The target is an EthD family reductase from Actinomycetes.

Target sequence: MIRYIAVLRRRPGSTTEEFLAAWLGEHRALASALPHVRSVLFQPTANVPGIDQAYDGVGFLDFDSVEDLRRSLASEEALALRAHTATFAEPGSAVRVVVDPGLGSAPERPRRPTESS

Starting binder sequence: SKKEKEIEKEFKRALKIIKYATKALKNPNDPEYEQVKELRKRKIKKAKKLLKKEPKNPKMKKEFKKVVKL

Backbone model:
């Protein structure tokens, strides 16, 4: 499994409400229509007092393999998705990374059942 | 019919993409400007093909003109 992460900032002069309406609406629909995408998760950044955040949302797209990711990103659907991004997010501000969730993690320990008896 | 509903669904999707591309092309400094311009061109062509599949649907033709300004 390979995970594509996009961190987006709203356009200057736009509101968080305008950003979320476009992002969680049409943008999420376009992302869900990408070829080879297995999972789509869009999470707005939380407003936490004392934590200043420059970004408005984090998107996660999961693929079965690097090849599936590359084919998806090269598709017409992905170009449409990126064209839509330009209409509601600040140009040039996006952070995009690809991660392998198995790398850098300790082996998952089994979750203990509640200690009964 | 099921086929007519699918054609109309594809047509509406093509029009949405044309609208997004048109808005994005207002920024000539977009590093993907030429790719978005070609995307818009392809979607206009697709929308015209879908119009031909329902030649007696005045709503589709009216929507196309509004989005593309024929």
């Amino acid at each position: 499994m390979i995970r594509y992460i996009a961190v987006l900032r709203r356009r200057p002069g736009s509101t968080t409400e305008e950003f979320l309406a476009a992002w969680l609406g049409e943008h999420r629909a376009l992302a869900s229509a990408l070829p080879h995408v297995r999972s789509v998760l869009f999470q707005p950044t939380a407003n936490v007092p004392g934590i200043d955040q420059a970004y408005d949302g984090v998107g996660f797209l999961d693929f079965d393999s690097v090849e599936d990711l590359r084919r998806s990103l090269a598709s017409e659907e992905a170009l449409a998705l990126r064209a839509h991004t330009a209409t509601f997010a600040e140009p040039g501000s996006a952070v995009r990374v690809v991660v392998d969730p198995g790398l850098g993690s300790a082996p998952e320990r089994p979750r203990r059942p509640t200690e009964s008896s | 019919s099921k086929k007519e509903k699918e054609i109309e669904k594809e047509f509406k999707r093509a029009l949405k993409i044309i609208k997004y591309a048109t808005k994005a092309l207002k920024n000539p400094n977009d590093p993907e400007y030429e790719q978005v311009k070609e995307l818009r061109k392809r979607k206009i062509k697709k929308a015209k093909k879908l119009l031909k599949k329902e030649p007696k649907n005045p709503k589709m033709k009216k929507e196309f003109k509004k989005v593309v300004k024929l």

All structures and binding outcomes here come from computation, and none has been measured.

The first variant changes the binder's R to F at position 13 and Y to H at position 20, both in helix 1. R13 only grazes target E77, while Y20 hydrogen-bonds to target E26 and rests against E26, L30 and H84. In the prediction, the pair appears detrimental to binding. The variant cannot be placed reliably on the target. Histidine may be too short to reproduce the tyrosine's contacts, though either mutation could contribute.

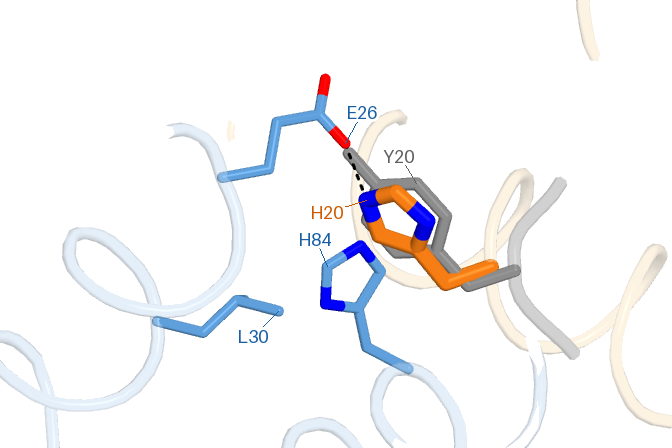
Y to H at binder position 20, with the old side chain in gray, the new one in orange and target E26, L30 and H84 in blue. In every panel, a dashed line is a polar contact in that particular model; the description keeps to bonds found in a majority of the models.

Next come D to T at position 30 and L to A at position 39. The binder's loop residue D30 has no lasting target contact, and L39, in helix 2, lies against target E76, L79 and A80. Built from the running best, still the starting design, this variant is predicted to be much the weaker binder. No dependable binding arrangement emerges. The likelier cause is alanine, which removes most of a buried hydrophobic side chain.

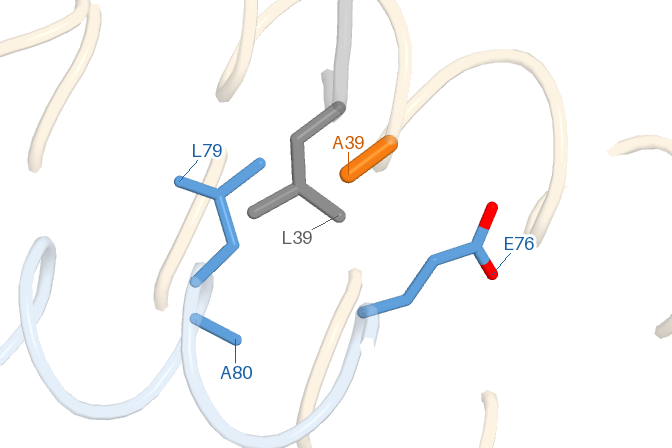
L to A at binder position 39, near target E76, L79 and A80.

The binder now takes K to R at position 16 and L to Q at position 39. K16, in helix 1, forms a salt bridge with target E26, and L39 covers target E76, L79 and A80. Predicted affinity decreases sharply, and the variant's placement is uncertain. Arginine preserves the charge at 16, so suspicion falls on glutamine, which offers a polar amide to a largely nonpolar patch.

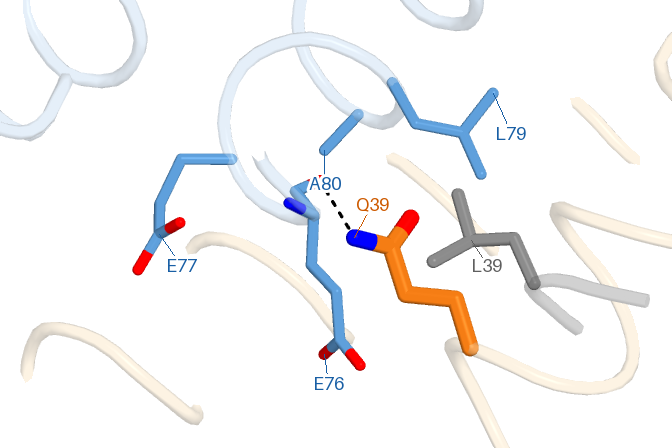
L to Q at binder position 39, near target E76, E77, L79 and A80.

Helix 1 of the binder receives K to E at position 23 and N to T at position 27. K23 leans on target T87, and N27 makes no consistent contact. Modelled binding far surpasses that of the running best, and both mutations are carried forward. E23 forms a salt bridge with target R11 and lies against target A86 and T87, while T27 brushes target P91. The charge reversal plausibly explains much of the gain, since it puts an acid in place of a base near an arginine, but the threonine's share is not isolated.

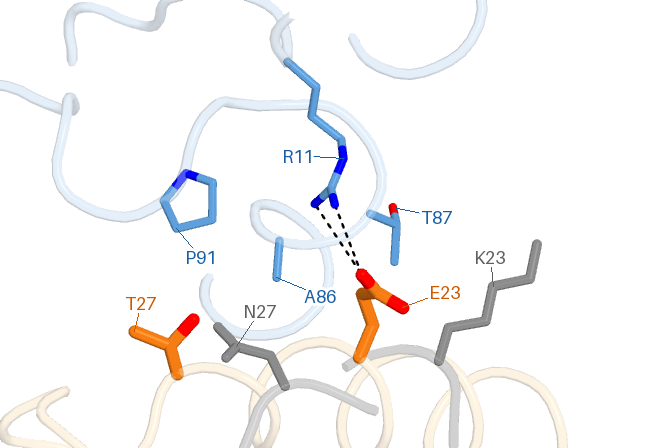
K to E at binder position 23 and N to T at position 27, with target R11, A86, T87 and P91.

This entry covers L to A at position 15, in binder helix 1, and N to S at position 57, in a loop. Neither original residue keeps contact with the target. The computed verdict is a roughly equivalent binder, and the running best stands. The replacements also stay clear of the target, which probably explains the tolerance.

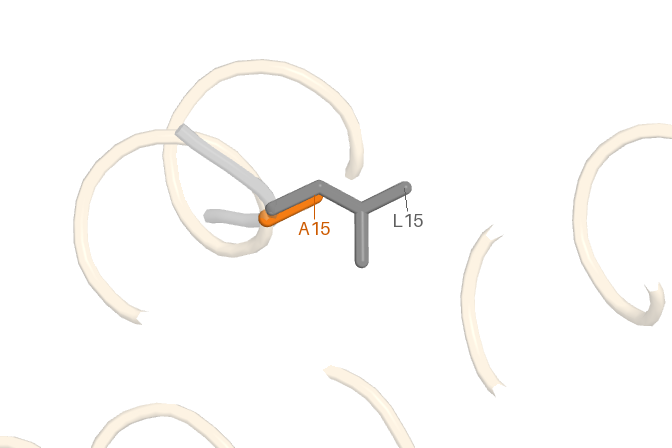
L to A at binder position 15, with no target residue close enough to draw.

The next mutations are Y to R at position 20 and V to L at position 36. In the running best, Y20 hydrogen-bonds to target E26 and nestles against E26, A83 and H84, while V36, in helix 2, just reaches target L79. With these changes, the predicted interaction is severely undermined, and no trustworthy complex results. Arginine could in principle pair with E26, but it probably cannot replace the packing of a rigid aromatic ring.

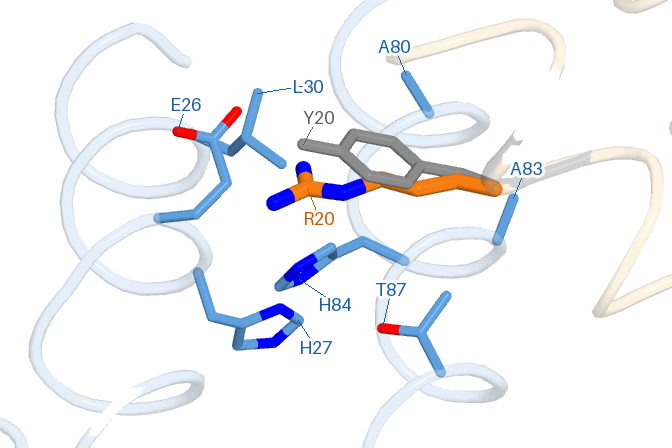
Y to R at binder position 20, with the variant laid onto the earlier design's pose beside target E26, H27, L30, A80, A83, H84 and T87.

Another variant combines Y to H at position 20 with L to V at position 39. The binder's Y20 engages target E26, A83 and H84, and its L39 engages target E76, L79 and A80. The combination appears highly detrimental to predicted binding, and the model finds no convincing fit. Both side chains get shorter, so both helices may lose their reach to the target.

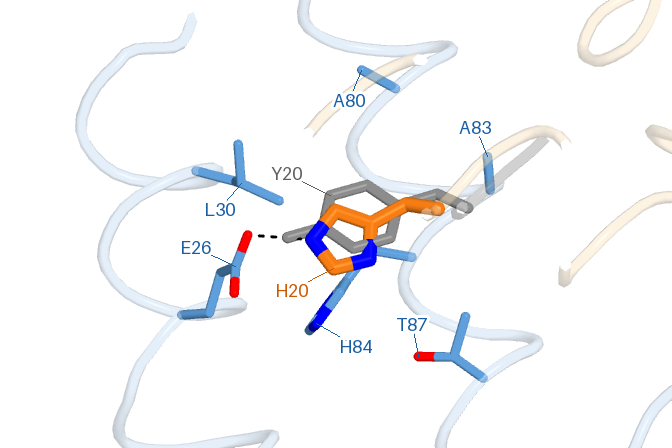
Y to H at binder position 20, near target E26, L30, A80, A83, H84 and T87.

Y to K at position 20 is paired with T to Y at position 27. Y20 supplies the hydrogen bond to target E26 and the contacts with A83 and H84, while T27 skims target P91. Built from the running best, this variant is computed to be a far weaker binder. It sits differently on the target, with K20 against target L79 and Y27 only grazing target R82, P91 and G92. Losing the ring at 20 may release the original arrangement, although added bulk at 27 could also displace it.

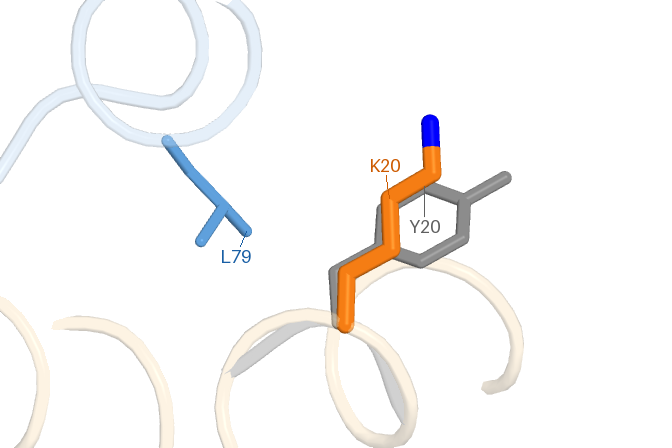
Y to K at binder position 20, with the old binder laid onto the new pose beside target L79.

Binder helix 2 takes V to L at position 36 and K to I at position 43. V36 lightly contacts target L79, and K43 forms a salt bridge with target E76. Expected affinity decreases greatly. L36 makes fuller contact, with target L79 and A83, but I43 merely brushes E76. The lost charge pair is the likelier cause, as isoleucine has nothing to offer a carboxylate, though a cost from leucine cannot be excluded.

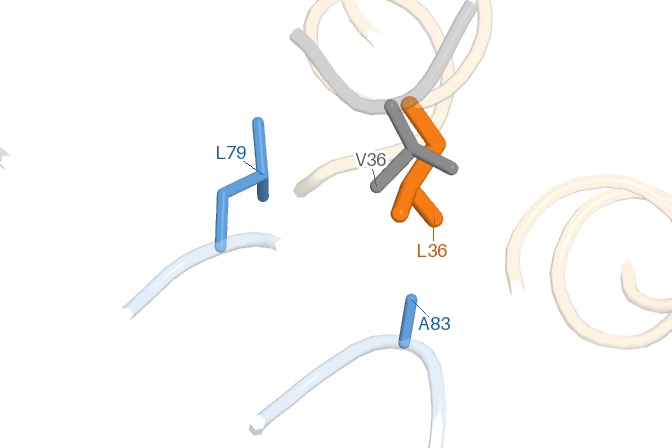
V to L at binder position 36, with target L79 and A83.

Y to R at position 20 now comes with L to A at position 39. The original tyrosine meets target E26, A83 and H84, and the leucine meets target E76, L79 and A80. Predicted binding trails far behind that of the running best, with no credible placement on the target. Each mutation has featured in an earlier loss, and together they probably strip important packing from both helices.

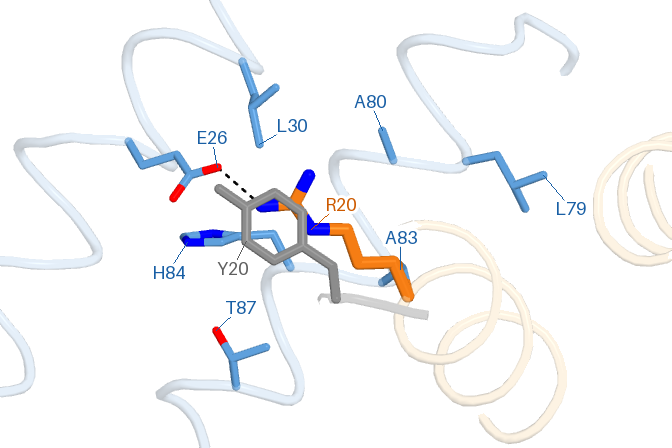
Y to R at binder position 20, near target E26, L30, L79, A80, A83, H84 and T87.

This entry concerns E to Y at position 32 and L to I at position 39, both in binder helix 2. E32 lies along target R82 and forms a salt bridge with it, while L39 spans target E76, L79 and A80. The modelled verdict is a badly impaired binder. Y32 touches target L73 and R82 without the charge pairing, and I39 retains only target E76. The binder shifts: its I17 leaves target A80, and its Y20 gives up target E26, hydrogen bond included, for L79 and A80. The missing salt bridge, isoleucine's different branching or both may be responsible.

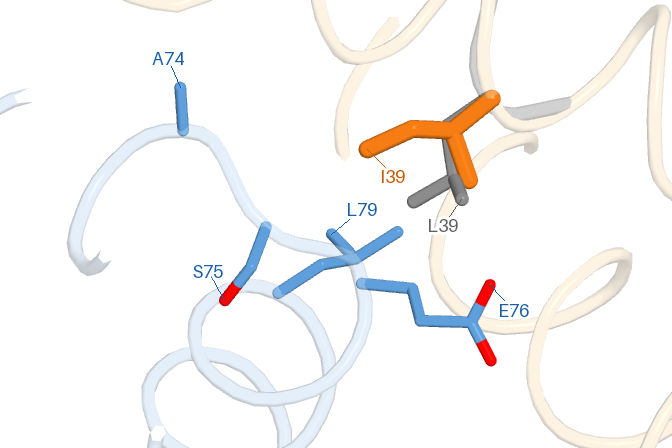
L to I at binder position 39, with the old binder laid onto the new pose beside target A74, S75, E76 and L79.

The binder next receives P to A at position 28 and V to F at position 36. P28 sits in a loop without sustained target contact, and V36 only just meets target L79. With this pair, the predicted interaction is reinforced, and both mutations join the running best. A28 stays off the target, whereas F36 settles against target L79, R82 and A83. The broad ring probably fills space that valine leaves open, although removing the proline could also help through the loop's shape.

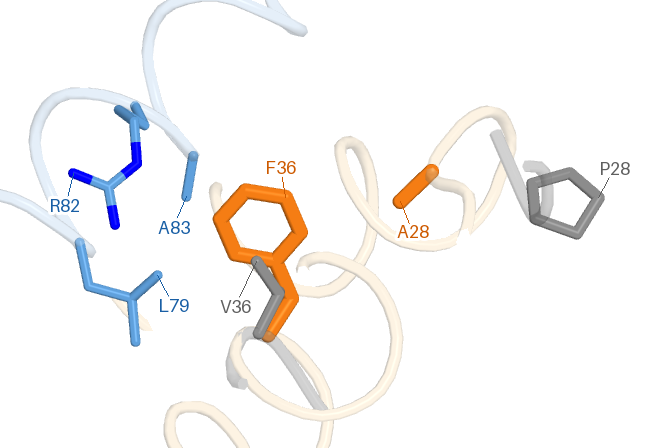
V to F at binder position 36 and P to A at position 28, with target L79, R82 and A83.

L to M at position 39 accompanies R to N at position 42, in binder helix 2. L39 now rests on target E76 and L79, and R42 forms a salt bridge with E76. In the model, these mutations appear strongly detrimental to binding. M39 contacts target L79 and A80, and N42 has no stable contact. Both positions thus let go of E76. Short, neutral asparagine is a likely cause, but flexible methionine may also fit less well than leucine.

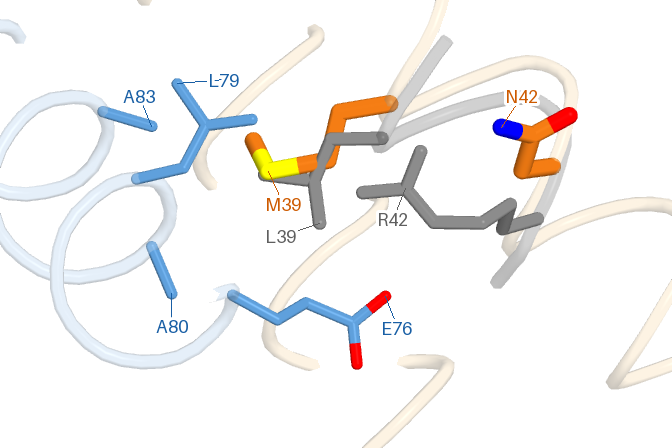
L to M at binder position 39 and R to N at position 42, with target E76, L79, A80 and A83.

The next variant carries R to Q at position 13, in binder helix 1, and K to L at position 61, in helix 3. Neither original residue holds a target contact in the running best. Built from that design, the variant is predicted to be neither appreciably stronger nor weaker, and it is not kept. Q13 and L61 also make no lasting contact, so these positive charges seem dispensable.

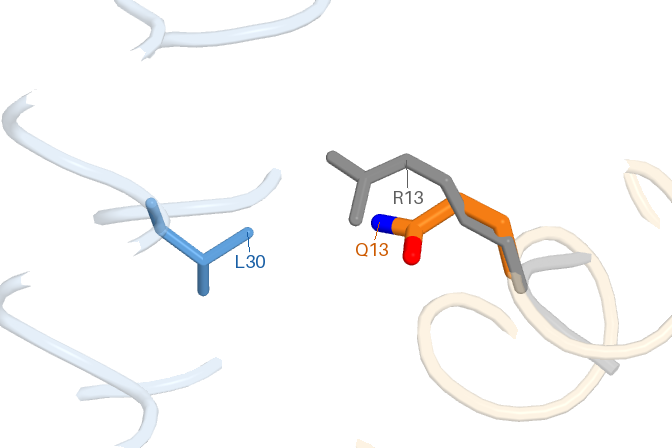
R to Q at binder position 13, near target L30.

P to E at position 31, early in binder helix 2, is tried with K to I at position 56, in a loop. Neither original residue engages the target persistently. Computed affinity is essentially maintained, and the running best is unchanged. E31 and I56 likewise find no partner on the target, which probably explains the lack of effect.

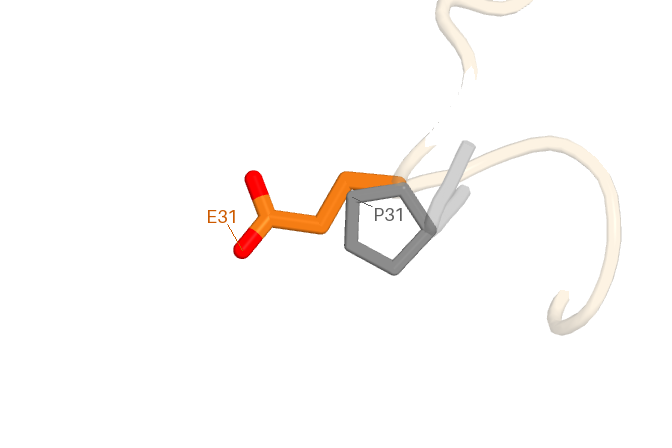
P to E at binder position 31, with no target residue near enough to show.

K to A at position 16 is combined with L to K at position 39. The binder's K16 now only skims target E26, while L39 presses against target E76 and L79. Modelled binding trails that of the running best by a wide margin, and the variant has no well-defined place on the target. Despite the nearby E76, lysine at 39 probably suits the hydrophobic L79 poorly, though the alanine's role is unresolved.

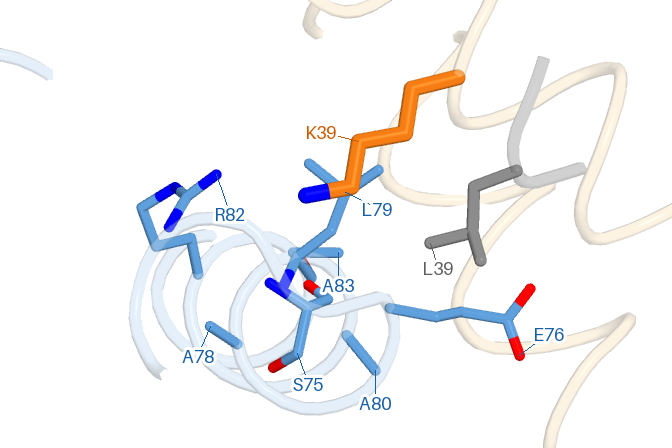
L to K at binder position 39, with the variant laid onto the earlier design's pose beside target S75, E76, A78, L79, A80, R82 and A83.

The best design overall carries K to E at position 23, N to T at position 27, P to A at position 28 and V to F at position 36. It is predicted to bind far better than the start, with a confidently modelled interface.

Final binder sequence: SKKEKEIEKEFKRALKIIKYATEALKTANDPEYEQFKELRKRKIKKAKKLLKKEPKNPKMKKEFKKVVKL

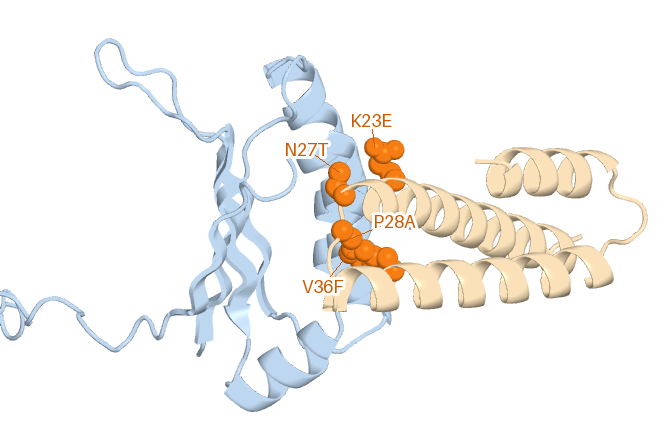
The final complex, with the target in pale blue, the binder in pale orange and the side chains that differ from the start as orange spheres.

For this target, the predictions favor a binder whose first two helices cover the patch around target L79, A80 and A83. They favor tyrosine at binder position 20, hydrogen-bonded to target E26 and set against A83 and H84, leucine at 39 against target E76 and L79, and phenylalanine at 36 against target L79, R82 and A83. The binder's I17, A24, T27 and Q35 add contacts with target A80, A83, P91 and L79, respectively. Around this center, complementary charges are preferred: glutamate at 23 for target R11, glutamate at 32 for target R82, and R42 and K43 for target E76.

The predictions disfavor replacing Y20 with H, R or K, replacing L39 with A, Q, V, I, M or K, and removing the charges at 32, 42 or 43. Each of these is tested alongside a second mutation, so individual blame remains an inference. The changes tried at binder positions 15, 31, 56, 57 and 61, away from the interface, make little difference to predicted binding.